Editing a minibinder against a Planctomycetota ACT domain

The target is an ACT domain-containing protein from Planctomycetota.

Target sequence: MSMQMPETERGYVPPSVRQFSVFLDNRVGKMLELLEMLEAAPDVHVRATCVLDSSDHAVVRLVCDNADGARFALRQNDFTFSELDILVFELVTDGSLREALRFLLAAEVNIAFTYPINRTGDGPPAMAIAVDDHTFAGQILLRKGFSLLGETELT

Starting minibinder: SFREFDLEYLKKNKYSEEQIRDILRFAGFSEEDVERIMKLDFTSPEGQAEYDEIAPGKRIVLGPAEN

In silico complex, binder last:
């Protein structure tokens, strides 16, 4: 059960999720190698991938249900990567994404990217979103009635 | 077999400037901070200290260079 923040409470930090950005300098076979490594890692399950191409490399945005385990596996297998905190919110209705973006736009929050989260449980679909002011954006979404997920809720 | 962000290491190991900038961008640095970091002298303690001031909470892990 996600915790709802009272509208006036000061200092509340919304739940967030760790995203990895994994740099692949030879895309042929490297994405498969990455996924096979994560599949073999204990208690780590991939919940999102988003691949971005450039002319001489690819970057894979990766969310797992166990960030510490994913980090260990990435290090053990010599991947180059970086980390970024993102928000994950539930899509309760067909219009949930549109409404979330509308509320953030009205508050002048810049949205960098979004992508779906692959959940396997009984909860609603979920969406990852990266923003320039992630604490403020999370507070807005909570005030507007969205449920934010932490890492343990990505099952 | 891994290391934190080090501009001299990346240049020595034939990363292009655009690849290096992307490593920083995907770690969440602004374009202003990316350009500032690209000008630091990572061979000096002063350059490394300035990077640490720009980068609190940013996490970049570099794997070994390809041969």
């Amino acid at each position: 059960m996600s915790m709802q923040m009272p509208e006036t409470e000061r200092g509340y930090v919304p739940p967030s999720v760790r995203q990895f950005s994994v740099f692949l300098d030879n895309r042929v076979g490297k994405m498969l190698e990455l996924l096979e490594m994560l599949e073999a890692a204990p208690d780590v399950h991939v919940r999102a991938t988003c691949v971005l191409d450039s002319s001489d490399h690819a970057v894979v945005r990766l969310v797992c249900d166990n960030a510490d385990g994913a980090r260990f596996a990435l290090r053990q297998n010599d991947f180059t990567f970086s980390e970024l905190d993102i928000l994950v919110f539930e899509l309760v209705t067909d219009g949930s994404l549109r409404e979330a973006l509308r509320f953030l736009l009205a508050a002048e929050v810049n949205i960098a990217f979004t992508y779906p989260i692959n959940r396997t449980g009984d909860g609603p679909p979920a969406m990852a979103i990266a923003v320039d002011d992630h604490t403020f954006a999370g507070q807005i979404l909570l005030r507007k009635g969205f449920s934010l997920l932490g890492e343990t809720e990505l099952t | 077999s891994f290391r934190e962000f080090d501009l001299e290491y990346l240049k020595k190991n034939k990363y292009s400037e655009e690849q290096i900038r992307d490593i920083l961008r995907f770690a969440g640095f602004s374009e202003e901070d990316v350009e500032r970091i690209m000008k630091l002298d990572f061979t000096s303690p002063e350059g490394q200290a300035e990077y640490d001031e720009i980068a609190p909470g940013k996490r970049i892990v570099l794997g070994p260079a390809e041969n």

All structures and binding effects here are predictions from scoring modelled interfaces, not measurements.

Step 1 makes the edit L7K in the starting design, which serves as the template until a variant outranks it. Leu7, in the binder's first helix, has no steady contact with the target. The edit is predicted to be deleterious. Lysine makes no steady contact either, so the interface does not explain the loss.

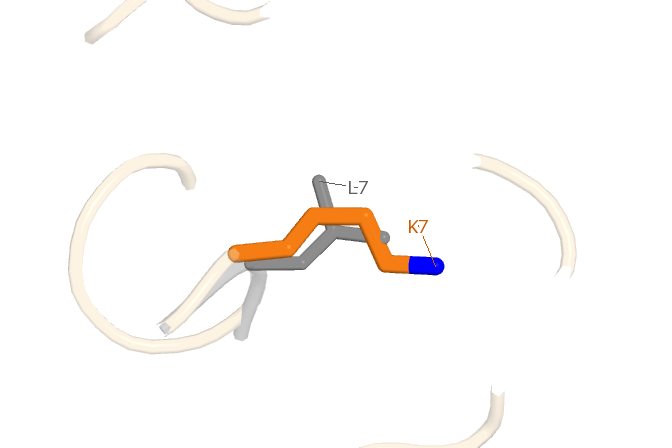
L7K, with no target residue close enough to draw; close-ups show the old side chain in gray, the new one in orange and target residues in blue. Only one of the repeated predictions is pictured each time, with dashes for its possible hydrogen bonds; a bond that most other predictions lack is treated as absent in the text.

Step 2 tries F2Y, adding a hydroxyl to a binder loop residue that packs against the target's Arg75. The variant is far inferior by the score. It has no reliable modelled placement, so the hydroxyl's role cannot be read.

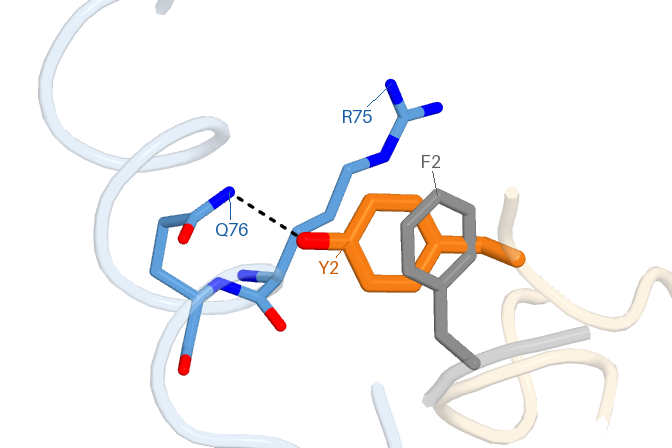
F2Y beside target Arg75 and Gln76.

Step 3 is R59Q. The binder's Arg59 rests against target Glu83 and pairs with it backbone to backbone, but also lies near the positive Arg18 and Arg71 of the target. The variant ranks lower. Its position on the target is uncertain; possibly the attraction to Glu83 is worth more than relief from the like charges.

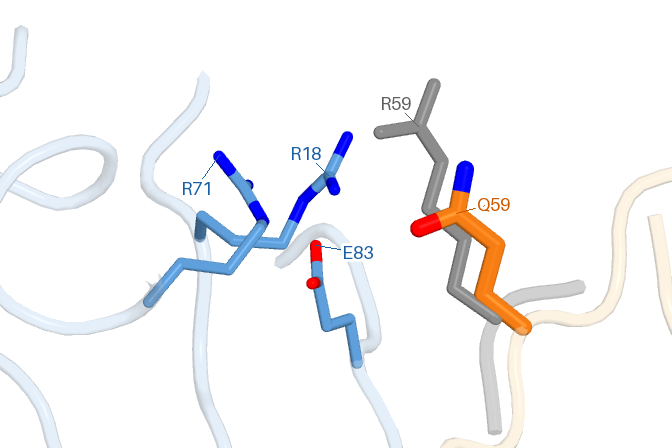
R59Q with target Arg18, Arg71 and Glu83.

Step 4 combines S1H, Q19L and I60E. In the template, Ser1 hydrogen-bonds to target Asp78, Gln19 in the second helix lies against target Asp56 and His57, and Ile60 grazes target Phe81 and Ser82. The modelled interaction gets much weaker. No dependable arrangement emerges. Leucine may suit that polar target loop poorly, but the three edits cannot be separated.

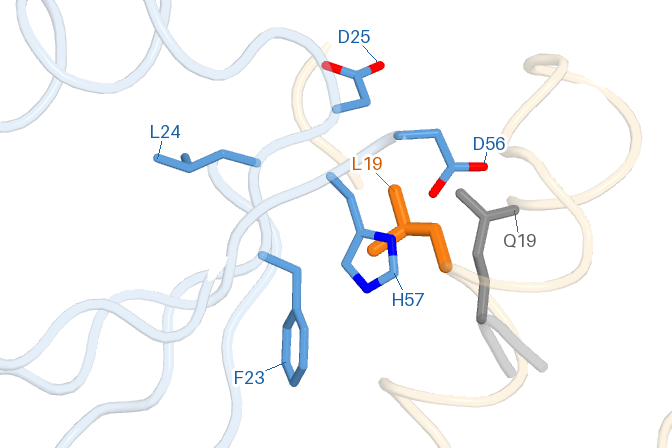
Q19L with target Phe23, Leu24, Asp25, Asp56 and His57.

Step 5 brings together F2R, Q19R and L62M. Phe2 and Gln19 have the contacts just described, while the binder's Leu62 brushes target Thr80. This set underperforms in silico. The model cannot place it confidently. An arginine facing target Arg75 could be repelled, though any of the edits might be responsible.

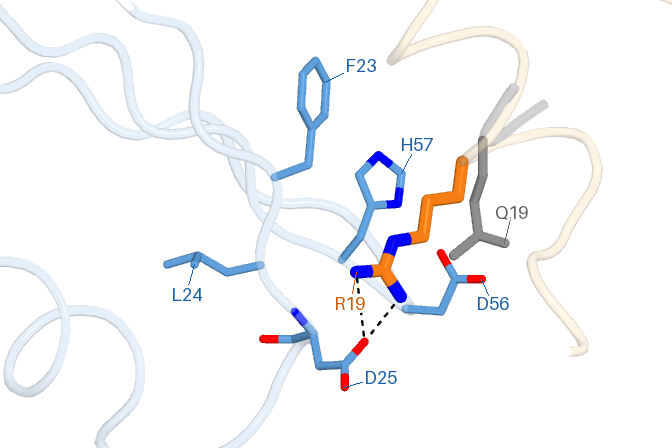
Q19R with target Phe23, Leu24, Asp25, Asp56 and His57.

Step 6, E66K, reverses a charge near the binder's C-terminus, where Glu66 has no lasting target contact. The edit is predicted to be beneficial, and the variant becomes the template. Lys66 just reaches target Asp25. With so light a contact, the gain may come from a better charge match to an acidic neighborhood.

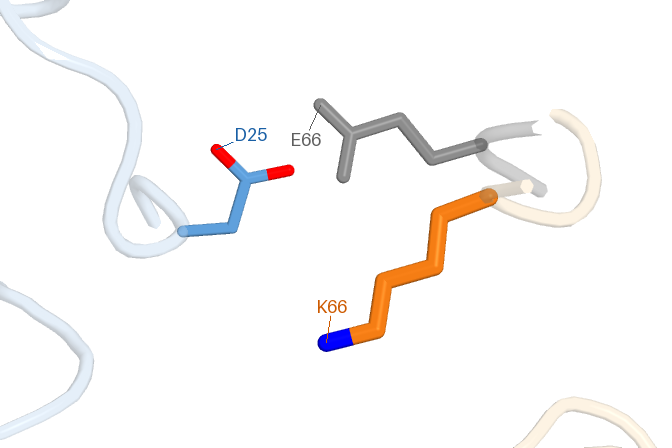
E66K near target Asp25.

Step 7 applies F26K, P64R and K66H. Phe26, in the binder's second helix, nestles against target Ser21, Leu52, Val59 and Arg61 and has a backbone hydrogen bond involving Ser82. The binder's Pro64 leans on target Asp78, and Lys66 skims target Asp25. The combination ranks far lower. No trustworthy complex is modelled. Putting lysine on a partly hydrophobic patch beside an arginine is a plausible cause, but it is not tested alone.

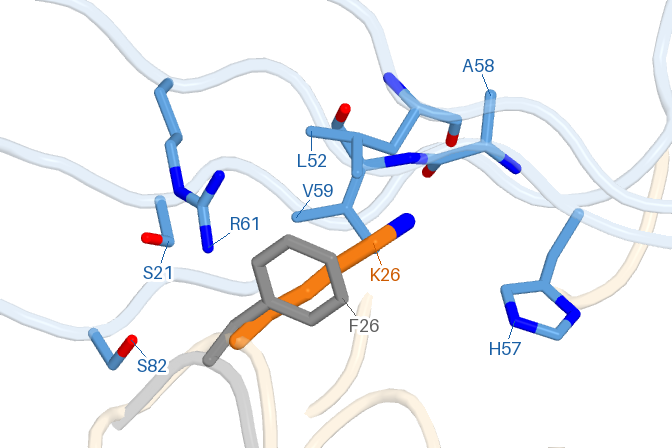
F26K, laid onto the template's pose, with target Ser21, Leu52, His57, Ala58, Val59, Arg61 and Ser82.

Step 8 changes only that phenylalanine, with F26W offering a larger ring to the same target patch. The edit is predicted to be strongly deleterious. The binder loses its well-defined placement, which suggests that the site has too little room for tryptophan.

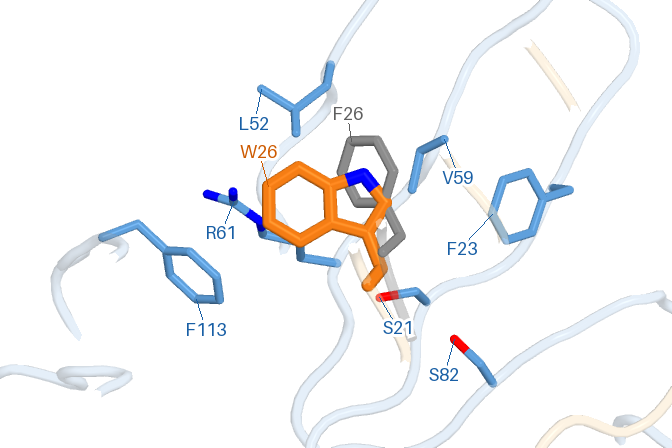
F26W with target Ser21, Phe23, Leu52, Val59, Arg61, Ser82 and Phe113.

Step 9 is I60H, at the binder residue that only lightly touches target Phe81 and Ser82. The variant underperforms badly in silico. Its docking is uncertain, and such faint contacts do not explain the drop. Isoleucine favors an extended backbone and may help its neighbors pair with the target's strand, which would also fit the result with I60E in step 4.

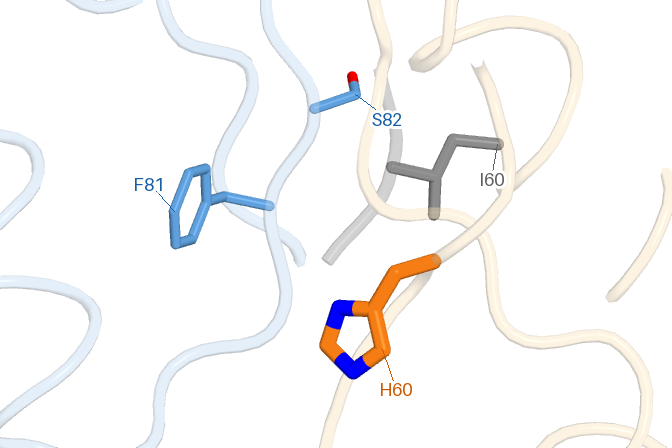
I60H, laid onto the template's pose, with target Phe81 and Ser82.

Step 10 returns to F2Y, now on the template carrying Lys66, where Phe2 still lies against target Arg75. The variant is inferior by the score. This time its contacts can be read: Tyr2 packs against target Arg75 and Asp78 and hydrogen-bonds to the backbone of Leu74, Arg75, Asp78 and Phe79. Those additions do not account for the loss, and they show that more contacts need not mean stronger predicted binding.

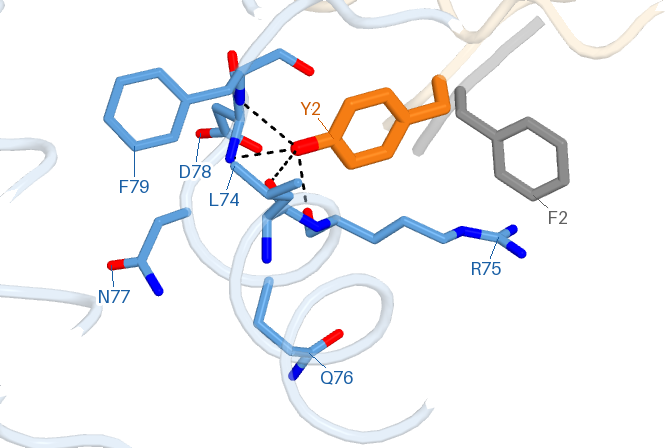
F2Y with target Leu74, Arg75, Gln76, Asn77, Asp78 and Phe79.

Step 11 makes D22N in the binder's second helix, where Asp22 both hydrogen-bonds to and packs against target His57. The modelled interaction gets weaker. Asn22 keeps the hydrogen bond but loses the packing. A charged carboxylate may be a better partner for this histidine than a neutral amide.

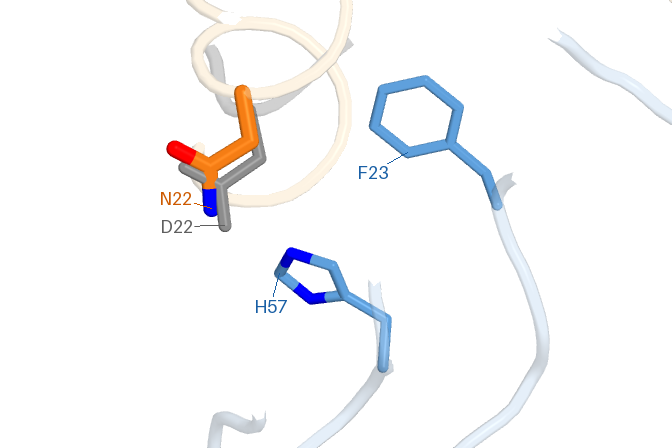
D22N with target Phe23 and His57.

Step 12 joins D22E, F42L and P64E. Asp22 engages target His57, Phe42 has no steady target contact, and Pro64 sits against target Asp78. The variant ranks much lower. The model settles on no arrangement. Glu22 may be too long, Glu64 may repel the target's aspartate, or Leu42 may disturb the binder's fold; the step cannot tell these apart.

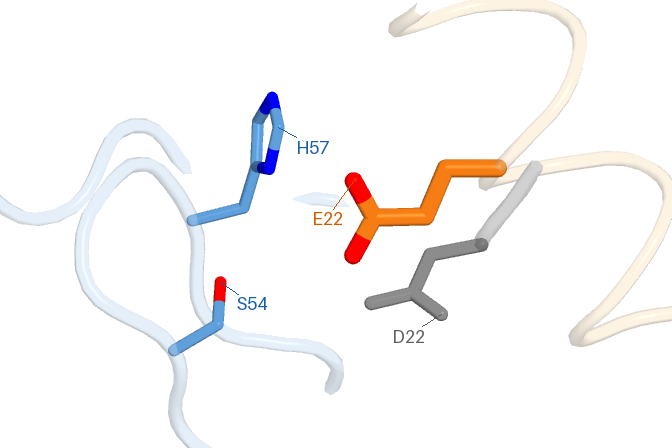
D22E with target Ser54 and His57.

Step 13 tests R59L. In this template, Arg59 forms a salt bridge with target Glu83 alongside its packing and backbone pairing, and remains near target Arg71. The variant is far inferior by the score. It cannot be positioned with confidence. Glutamine and leucine both remove the charge and both lose ground, so the attraction to Glu83 probably matters.

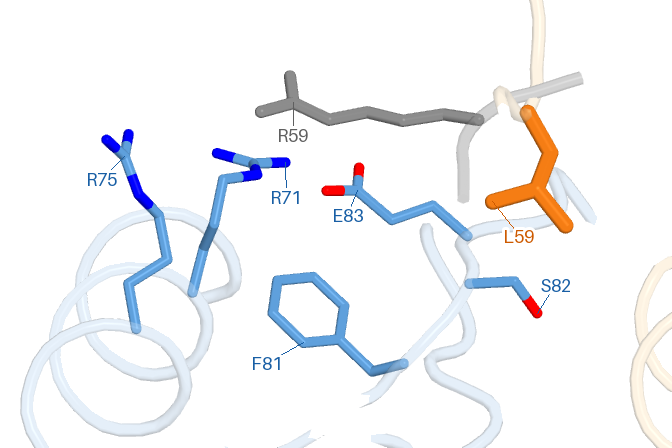
R59L, laid onto the template's pose, with target Arg71, Arg75, Phe81, Ser82 and Glu83.

Step 14 combines F2Y, F26H and A65K. Phe2 contacts target Arg75, Phe26 covers the target patch of Ser21, Leu52, Val59 and Arg61, and Ala65 has no steady partner. The variant outperforms the template in silico, and all three edits are carried forward.

Tyr2 stays against target Arg75, and Lys65 finds no steady contact. His26 hydrogen-bonds to target Ser21 and packs against Ser21, Phe23 and Val59, giving up Leu52 and Arg61. The backbone hydrogen bond involving target Ser82 now comes from the binder's Ile23. A compact ring with polar atoms may suit this mixed surface better than lysine or tryptophan. Since F2Y alone lost twice, F26H or A65K is the likelier source of the gain, but neither is isolated.

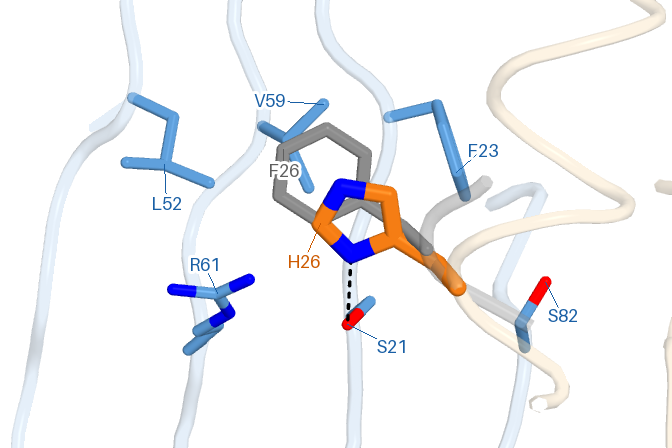
F26H with target Ser21, Phe23, Leu52, Val59, Arg61 and Ser82.

Step 15 is V61T. The binder's Val61 packs against target Phe81 and shares backbone hydrogen bonding with it. The modelled interaction gets stronger, making this variant the template. Thr61 retains both contacts and adds none, so the cause is unclear. Threonine keeps valine's branched shape, which suits an extended chain, and its hydroxyl may be more comfortable if the site is partly exposed.

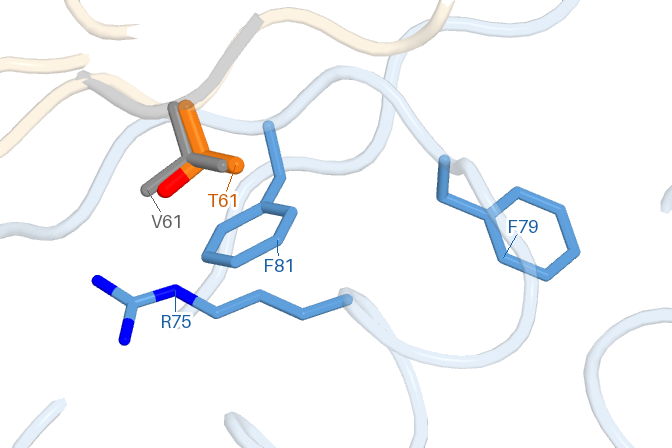
V61T with target Arg75, Phe79 and Phe81.

Step 16 introduces E8D, R36K and P64K. Of the binder residues replaced, only Pro64 steadily touches the target, at Asp78. The set is predicted to be about neutral, and the template stays. Lys64 only grazes that aspartate, while the two conservative helix edits make no steady contact, consistent with little change.

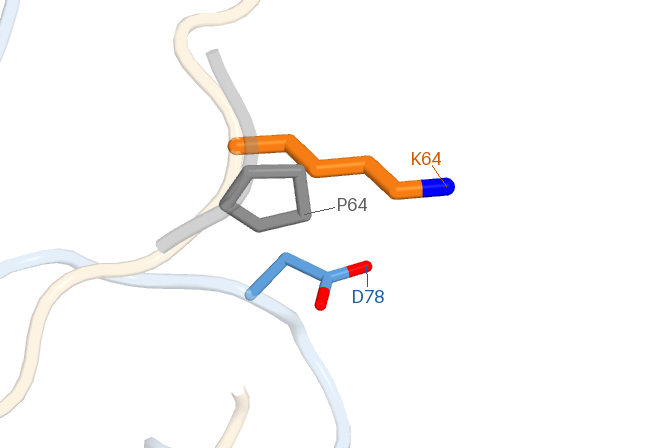
P64K, from the three-edit variant, beside target Asp78.

Step 17 takes P64K alone, again replacing the proline that rests on target Asp78. The variant ranks about level with the template and is not kept. Lys64 packs against Asp78, and the binder's Ser1 gains a hydrogen bond to the same residue. No salt bridge appears, which may be why the opposite charge brings no clear benefit.

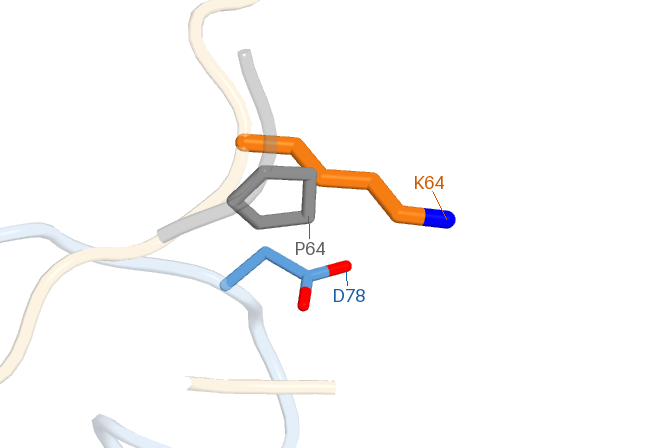
P64K alone beside target Asp78.

Step 18 groups E4S, L62A and P64K. Glu4 has no steady target contact, Leu62 brushes target Phe79 and Thr80, and Pro64 meets target Asp78. Together the edits are predicted to be deleterious, and they are dropped.

Ser4 remains without a partner, Ala62 skims target Thr80, and Lys64 lightly touches target Asp78 and Thr80. Elsewhere, the binder's Tyr15 and Ile23 gain packing with target Thr80, and Ile60 with target Ser82. However, the binder's Ser16 loses its hydrogen bond to target Asp56, and Asp22 its packing with target His57. Because P64K alone was neutral, E4S or L62A more likely causes this apparent shift.

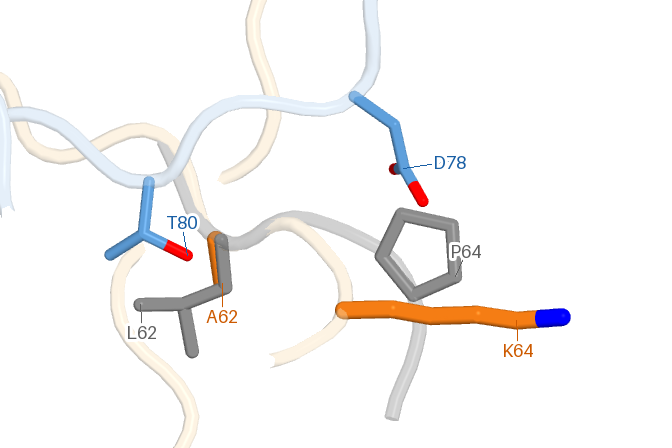
P64K and L62A with target Asp78 and Thr80.

The best design is the template from step 15, carrying F2Y, F26H, V61T, A65K and E66K. It ranks far above the start, and its interface is modelled with confidence.

Final sequence: SYREFDLEYLKKNKYSEEQIRDILRHAGFSEEDVERIMKLDFTSPEGQAEYDEIAPGKRITLGPKKN

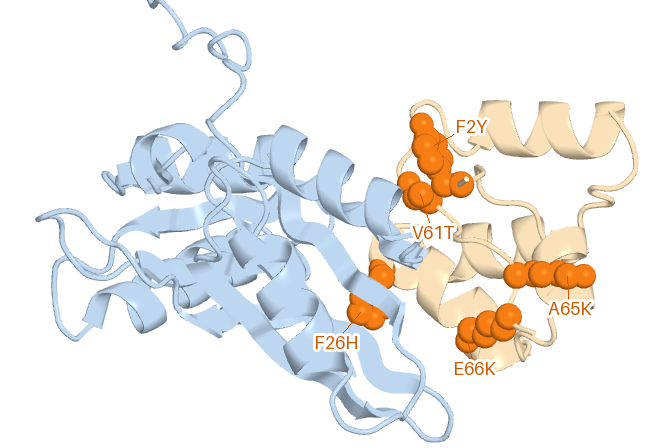
The final complex, with the target in pale blue, the binder in pale orange and side chains that differ from the start as orange spheres.

The predictions favor a binder that grips this target with two main elements. One is the second helix. There Gln19 meets target Asp56 and His57, Asp22 bonds to His57, and Ile23 covers target Phe23, while nearby Ser16 and Glu18 hydrogen-bond to target Asp56 and Ser55, respectively. Position 22 does best with a short acidic side chain, and position 26 with a modest ring, histidine in the best design, over target Ser21, Phe23 and Val59.

The other is the extended stretch in which binder residues 59, 61 and 63 hydrogen-bond along target Glu83, Phe81 and Thr80. The predictions favor arginine at 59, isoleucine at 60 and threonine at 61. At the margins, they support an aromatic residue at position 2 against target Arg75 and lysine over glutamate at 66, and they tolerate proline or lysine at 64. They argue against tryptophan at 26, removing the charge at 22 or 59, histidine at 60 and lysine at 7.